The target is a DUF2914 domain-containing protein from Chlorobium sp., or possibly one domain of it: MAIQFLCLAPIQRAFCANLTIDTPADGASVSWRPIVKGTVDGASTVWVIVHALEKSEYWVQPKVTARKSGQWQIKAYVGNSTPTANIRDFEIKAIANPTETIAEGQVLEVWPVGQLNSKVIKVIRNKQN

The starting design is a 64-residue minibinder: MKKKKISKELREELVALIRRGIKEGKYALQVAAELKKKYGDIVSSESIEDLVYDTYESYYENNQ

Predicted structure:
Amino acid sequence: MAIQFLCLAPIQRAFCANLTIDTPADGASVSWRPIVKGTVDGASTVWVIVHALEKSEYWVQPKVTARKSGQWQIKAYVGNSTPTANIRDFEIKAIANPTETIAEGQVLEVWPVGQLNSKVIKVIRNKQN
Amino acid sequence: MKKKKISKELREELVALIRRGIKEGKYALQVAAELKKKYGDIVSSESIEDLVYDTYESYYENNQ
Repeated sequence: MAIQFLCLAPIQRAFCANLTIDTPADGASVSWRPIVKGTVDGASTVWVIVHALEKSEYWVQPKVTARKSGQWQIKAYVGNSTPTANIRDFEIKAIANPTETIAEGQVLEVWPVGQLNSKVIKVIRNKQN
Repeated sequence: MKKKKISKELREELVALIRRGIKEGKYALQVAAELKKKYGDIVSSESIEDLVYDTYESYYENNQ
């Protein structure tokens, strides 16, 4: 075989640390306090960040401790207790091992960066509880 | 786990602080974070979250 099939060997060998949001699904409709679930490999603490698309505000959620299995979950805050007509689209991202110190309830101006980063998902805040 | 229920007096103090946060235009996450910082040694995070949820929900029911 003249050329490795750009092969999977390095990938097979080095399972890179991974961080995913498993629930809610991208595009899902959510309430004020949805359960956000995910998985992490390579860290025991996860930070969830919620961003309202019309704002430059990135809201640090309560710190999450992952189980030994790597599963984690948190009841996040998506907006306030009553939805507003102007703020319905939100993004959610998870990070681990942040490069800067962050704290629960902090409002950032940009997505924070971690050594582990999930994909960003988009959710839509419904009007129901 | 030993805990015990929040005293009536402490609960009333926490609710008053939450209502102040609502009147100041703070979001529930911010109020909860502040209360956890101040009272986290004597009130569980879950109890604080529950009080914040109930107080915010109750406040806006009266504004419908």

The site combines the target's strand residues Trp59, Val60, Lys75 and Gly105 with its loop residues Trp32, Arg33, Gln61, Pro62, Tyr77, Gly79, Asn80, Ser81, Thr82 and Glu104. The binder meets it with its second and third helices and the loop leading into the second. All structures and binding outcomes here are computed, and none is measured.

Suppose we swap in Q30A. Would that be an upgrade for binding? No, the prediction is more of a wash. Gln30, on the binder's second helix, rests against the target's Trp59, and alanine does too, although the binder's Leu29 loses touch with the target's Gln61. The glutamine amide seems to add little. We keep the starting design.

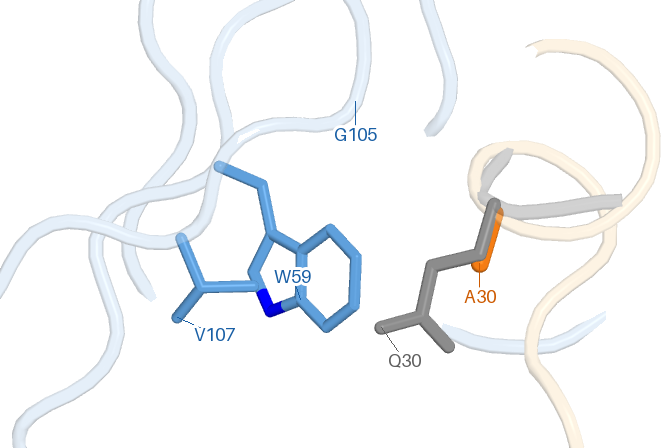
Q30A beside the target's Trp59, Gly105 and Val107, with the old side chain gray, the new one orange and target residues blue. Dashes in these pictures mark polar contacts in a single prediction; the text goes by what most predictions agree on, which may be fewer bonds.

Is Y27M/S47L likely to strengthen binding? Yes, it is predicted to. In the binder's loop, Tyr27 lies against the target's Trp59 and Asn80; methionine keeps both and reaches Gly79 as well. Its flexible chain may settle there more easily than a rigid ring. Position 47, on the third helix, has no lasting target contact before or after, though leucine could favor the helix itself. We cannot divide the credit, and both edits enter the running best.

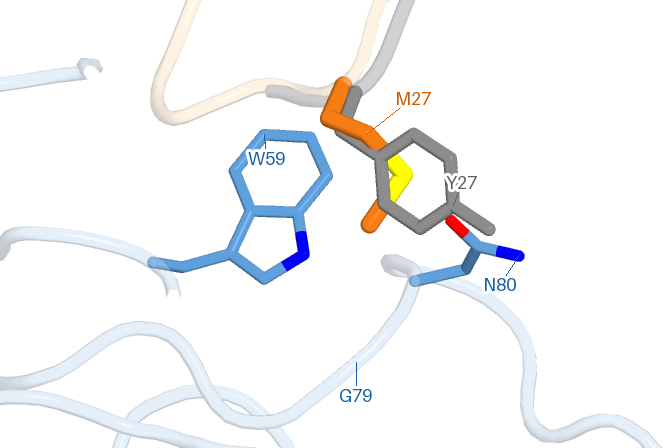
Y27M with the target's Trp59, Gly79 and Asn80.

How does L29Y/Y60Q compare with the running best in affinity? It is predicted to fall far short, with no reliable placement on the target. The binder's Leu29, on the second helix, nestles among the target's Trp59, Gln61, Pro62, Tyr77 and Gly105, where a tyrosine may be too large. But the third helix also gives up Tyr60, whose ring lies against the target's Thr82, so either edit could be responsible.

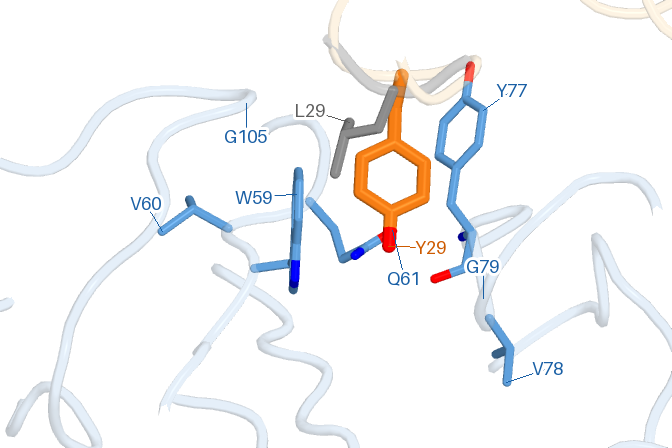
L29Y, laid onto the earlier design's pose, among target residues including Trp59, Gln61, Tyr77 and Gly105.

What is M27N/L29T likely to do to binding? Likely diminish it greatly, and the model finds no convincing bound arrangement. The binder's Met27 and Leu29 both present nonpolar surface to the target's Trp59. Asparagine and threonine are shorter and more polar, so they plausibly leave that ring and its neighbors poorly covered.

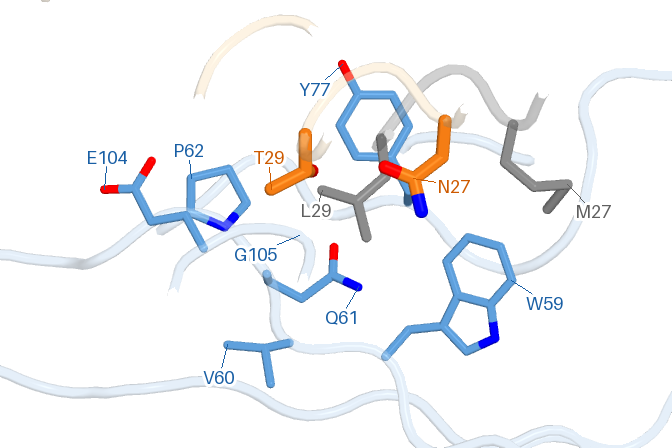
M27N/L29T near target residues including Trp59, Gln61, Pro62 and Tyr77.

Say we try M27E/A32V. Is that an upgrade? No, a large predicted downgrade, with the binder's position left uncertain. Glutamate brings a charge to where methionine lies along the target's Trp59, Gly79 and Asn80. The binder's Ala32, on the second helix, only grazes the target's Tyr77 and Glu104, and a branched valine may not fit that gap. Either charge or crowding could explain the result.

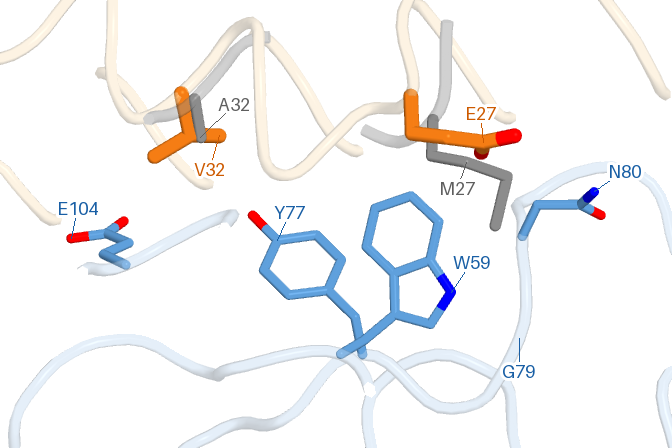
M27E/A32V with the target's Trp59, Tyr77, Gly79, Asn80 and Glu104.

Should we expect L29I/K36R to strengthen binding? No, it probably weakens it a great deal. On the second helix, arginine preserves the packing and salt bridge that Lys36 makes with the target's Glu104. Isoleucine keeps most of Leu29's partners but misses the target's Pro62. Branching nearer the backbone may suit this spot less well, yet the contacts change too little to explain so large a drop.

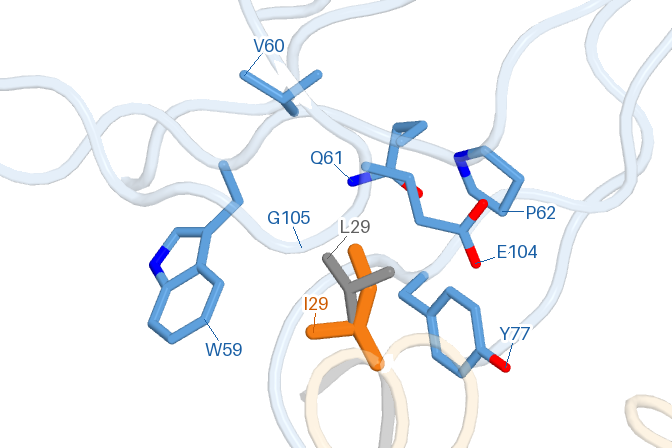
L29I among target residues including Trp59, Gln61, Pro62, Tyr77 and Gly105.

Where does L29F/K36Y stand against the running best? Its predicted affinity is far lower, and no trustworthy complex emerges. Phenylalanine is hydrophobic like leucine, but its broad ring may not fit between the target's Trp59 and Tyr77. Meanwhile, tyrosine at binder position 36 cannot form a salt bridge with the target's Glu104. Shape and charge change together, so neither can be blamed alone.

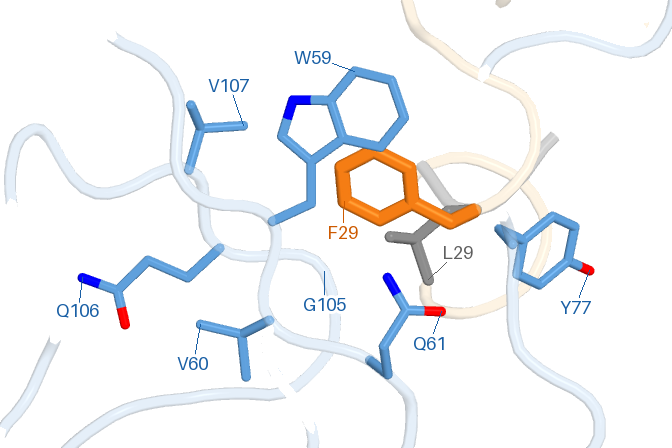
L29F near target residues including Trp59, Gln61, Tyr77 and Gly105.

What would Q30L/K36G do to binding? Likely reduce it sharply, leaving no dependable pose. Leucine puts a branched, nonpolar group where the binder's Gln30 meets the target's Trp59. Glycine removes the side chain that pairs with the target's Glu104 and may also loosen the second helix. Since position 30 tolerates alanine, K36G is the natural suspect, but a poor fit for leucine remains possible.

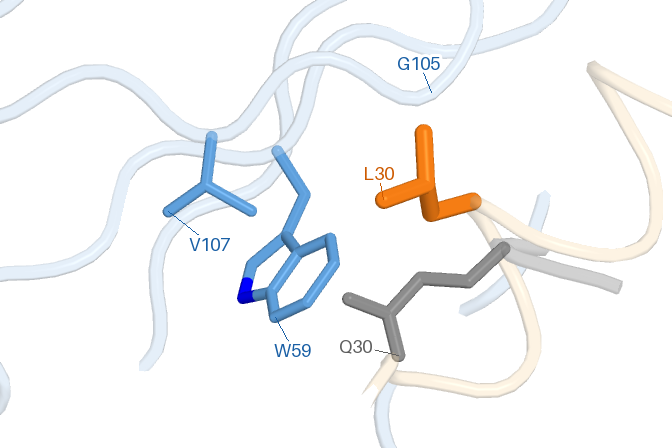
Q30L beside the target's Trp59, Gly105 and Val107.

Suppose we make Y53Q. Would binding benefit? Yes, this is a predicted upgrade. Tyr53, on the binder's third helix, leans on the target's Trp32 and Arg33. Glutamine retains that packing and adds hydrogen bonds to the target's Arg33 and Lys75. Its amide oxygen can accept bonds from positively charged side chains, which likely suits this basic patch better than a ring does. The gain belongs to this single edit, and Gln53 joins the running best.

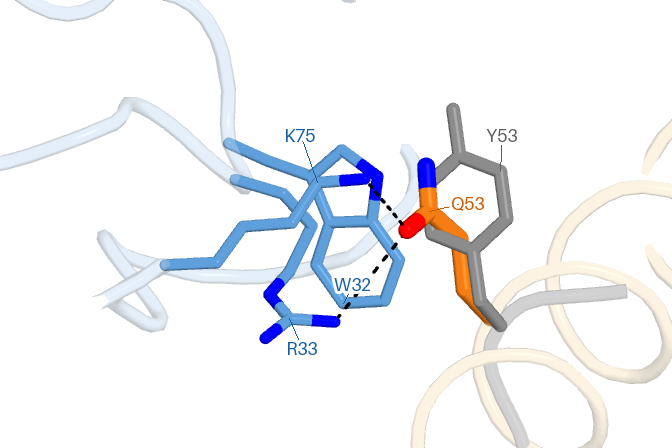
Y53Q with the target's Trp32, Arg33 and Lys75.

Is E49A/E57Q likely to tighten binding? No, it is probably neutral. On the binder's third helix, Glu49 forms a salt bridge with the target's Arg33 but also sits near the like charge of the target's Glu104. Alanine gives up both and just brushes the target's Arg33 and Tyr77, so lost attraction and relieved repulsion may cancel. At binder position 57, glutamine lies against the target's Trp32 as glutamate does, while the binder's Gln53 stops packing against Arg33. Neither edit is kept.

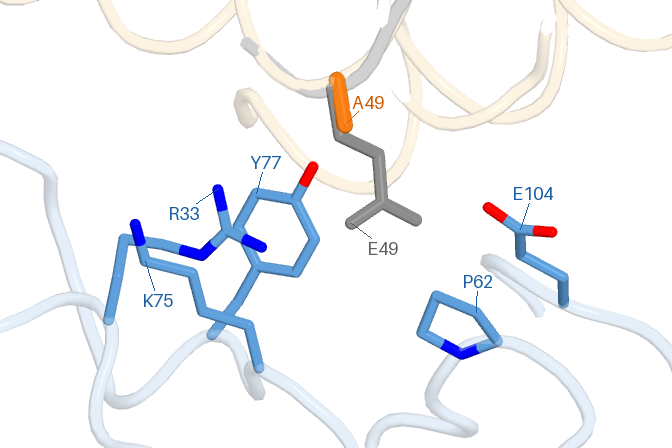
E49A with target residues including Arg33, Tyr77 and Glu104.

How does M27I/L29K measure up to the running best? It falls far short in predicted affinity, and the model cannot place it with confidence. Isoleucine is stiffer and shorter than the methionine that touches the target's Trp59 and Asn80. Lysine brings a charge into the largely nonpolar spot the binder's Leu29 fills, which is probably costly, though the pair does not isolate that effect.

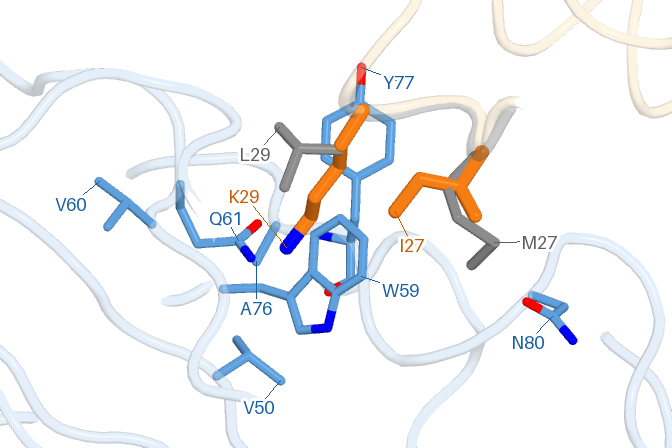
M27I/L29K, laid onto the earlier design's pose, near target residues including Trp59, Gln61, Tyr77 and Asn80.

And what is Q30G likely to do to binding? Likely nothing. With no side chain, binder position 30 loses its regular contact with the target's Trp59, yet the prediction holds about level. As with alanine, this suggests that glutamine's touch on the ring is dispensable. The running best stands.

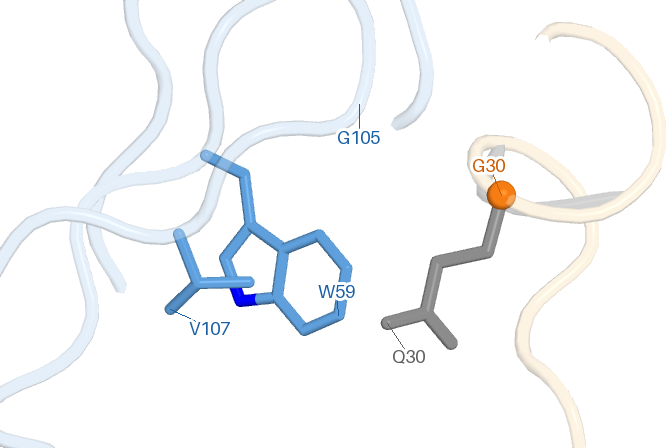
Q30G beside the target's Trp59, Gly105 and Val107.

Imagine swapping in A28L/E57I. Would that be an upgrade? No, the model predicts a steep downgrade and offers no credible docking. The binder's Ala28, on the second helix, tucks against the target's Trp32 and Tyr77, where leucine may be too bulky. Isoleucine also replaces the binder's Glu57 beside that same Trp32. Position 57 appears to tolerate glutamine, so crowding at 28 is plausible, but isoleucine is not cleared.

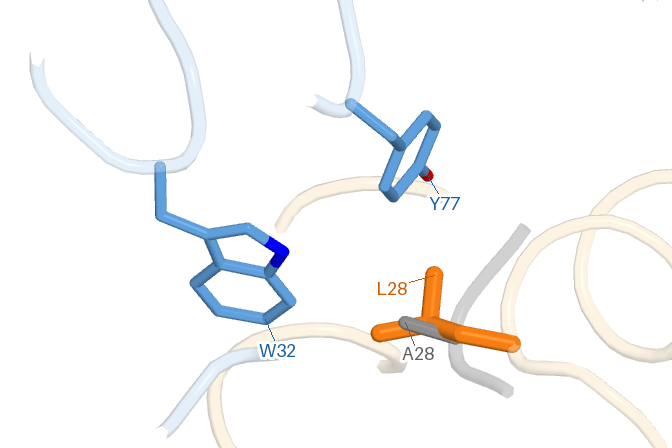
A28L with the target's Trp32 and Tyr77.

Is Q30P/A33V likely to strengthen binding? Yes, likely. Proline keeps position 30 against the target's Trp59, and valine, further along the second helix, meets the target's Glu104 as Ala33 does. The binder's Leu29 no longer packs against Trp59, its Lys36 keeps only the salt bridge to Glu104, and its Glu49 is no longer close to that like charge. Proline may steady the start of the helix, and valine may fill more space, but the contacts do not single out a cause. Both edits go into the running best.

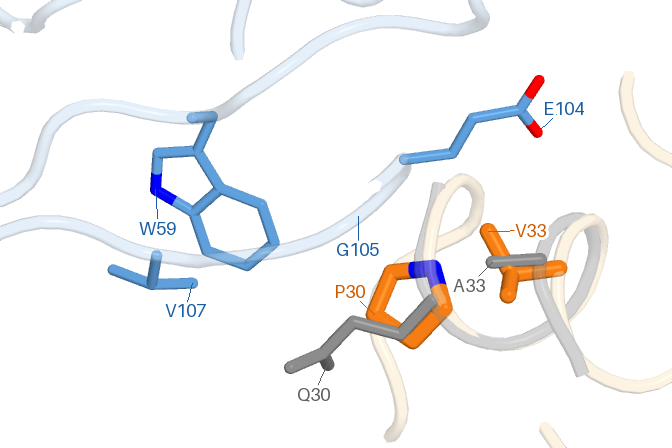
Q30P/A33V with the target's Trp59, Glu104, Gly105 and Val107.

How does A28G/Y56S compare with the running best? It falls short in predicted affinity. Glycine scarcely reaches the target's Trp32 and Tyr77, which Ala28's methyl group touches. On the third helix, serine keeps Tyr56's contact with the target's Trp32 but loses Ser81. Elsewhere, the binder's Glu49 lets go of the target's Tyr77 and again approaches Glu104, and its Glu57 loses a hydrogen bond to Trp32. New packing by the binder's Met27 and Lys36 apparently cannot make up for the two trimmed side chains.

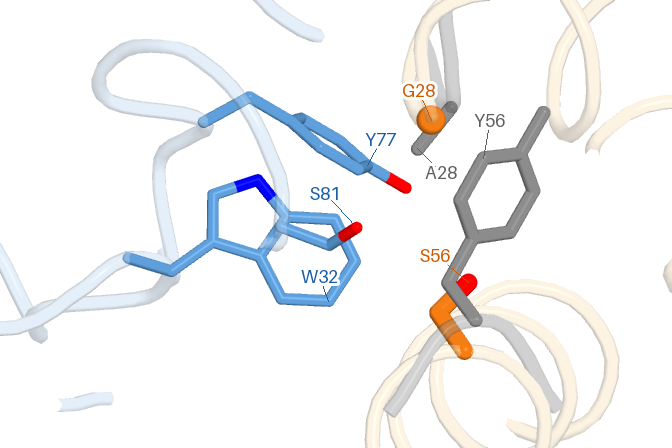
A28G/Y56S with the target's Trp32, Tyr77 and Ser81.

What is E49D likely to do to binding? Likely very little. The shorter aspartate keeps Glu49's hydrogen bond and packing with the target's Tyr77, but loses the salt bridge to Arg33 and sits near Glu104. The binder's Lys36 regains packing with Glu104, while its Leu29 slips off the target's Pro62. Together with the alanine variant, this suggests that the Arg33 salt bridge is not essential. We keep glutamate.

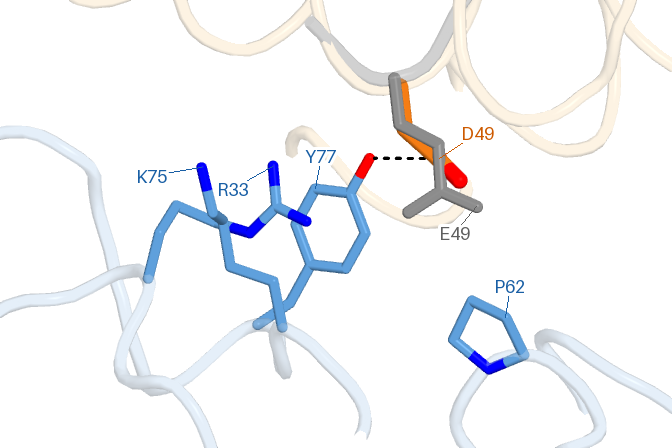
E49D with the target's Arg33, Pro62, Lys75 and Tyr77.

The best design overall carries Y27M/Q30P/A33V/S47L/Y53Q. It is predicted to bind far better than the start, with a confidently modelled interface: MKKKKISKELREELVALIRRGIKEGKMALPVAVELKKKYGDIVSSELIEDLVQDTYESYYENNQ

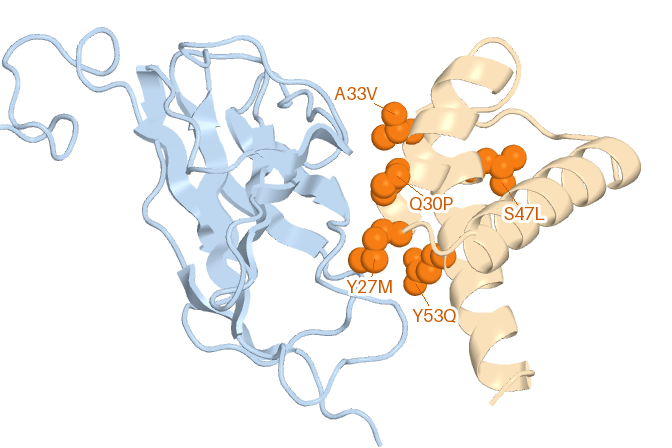
The final complex, with the target pale blue, the binder pale orange and the side chains that differ from the start as orange spheres.

So what does this target want from a binder? The predictions favor a closely fitted nonpolar center: Met27 against the target's Trp59 and Asn80, a small Ala28 against its Trp32 and Tyr77, and Leu29 among its Gln61, Pro62, Tyr77 and Gly105. Beside these, they favor Pro30 together with Val33, and Lys36 paired with the target's Glu104. On the third helix, the clearest preference is for glutamine at 53, hydrogen bonding to the target's Lys75, while Tyr56 and Glu57 cover its Trp32. Binder position 49 is more forgiving, and position 30 also accepts very small residues.

The predictions argue against rings, charges or branching near the backbone at 29, short polar or charged residues at 27, a larger or smaller residue at 28, and replacing Lys36 or shrinking Tyr56. Each of those warnings comes from paired edits, so it is less certain than the preference for Gln53.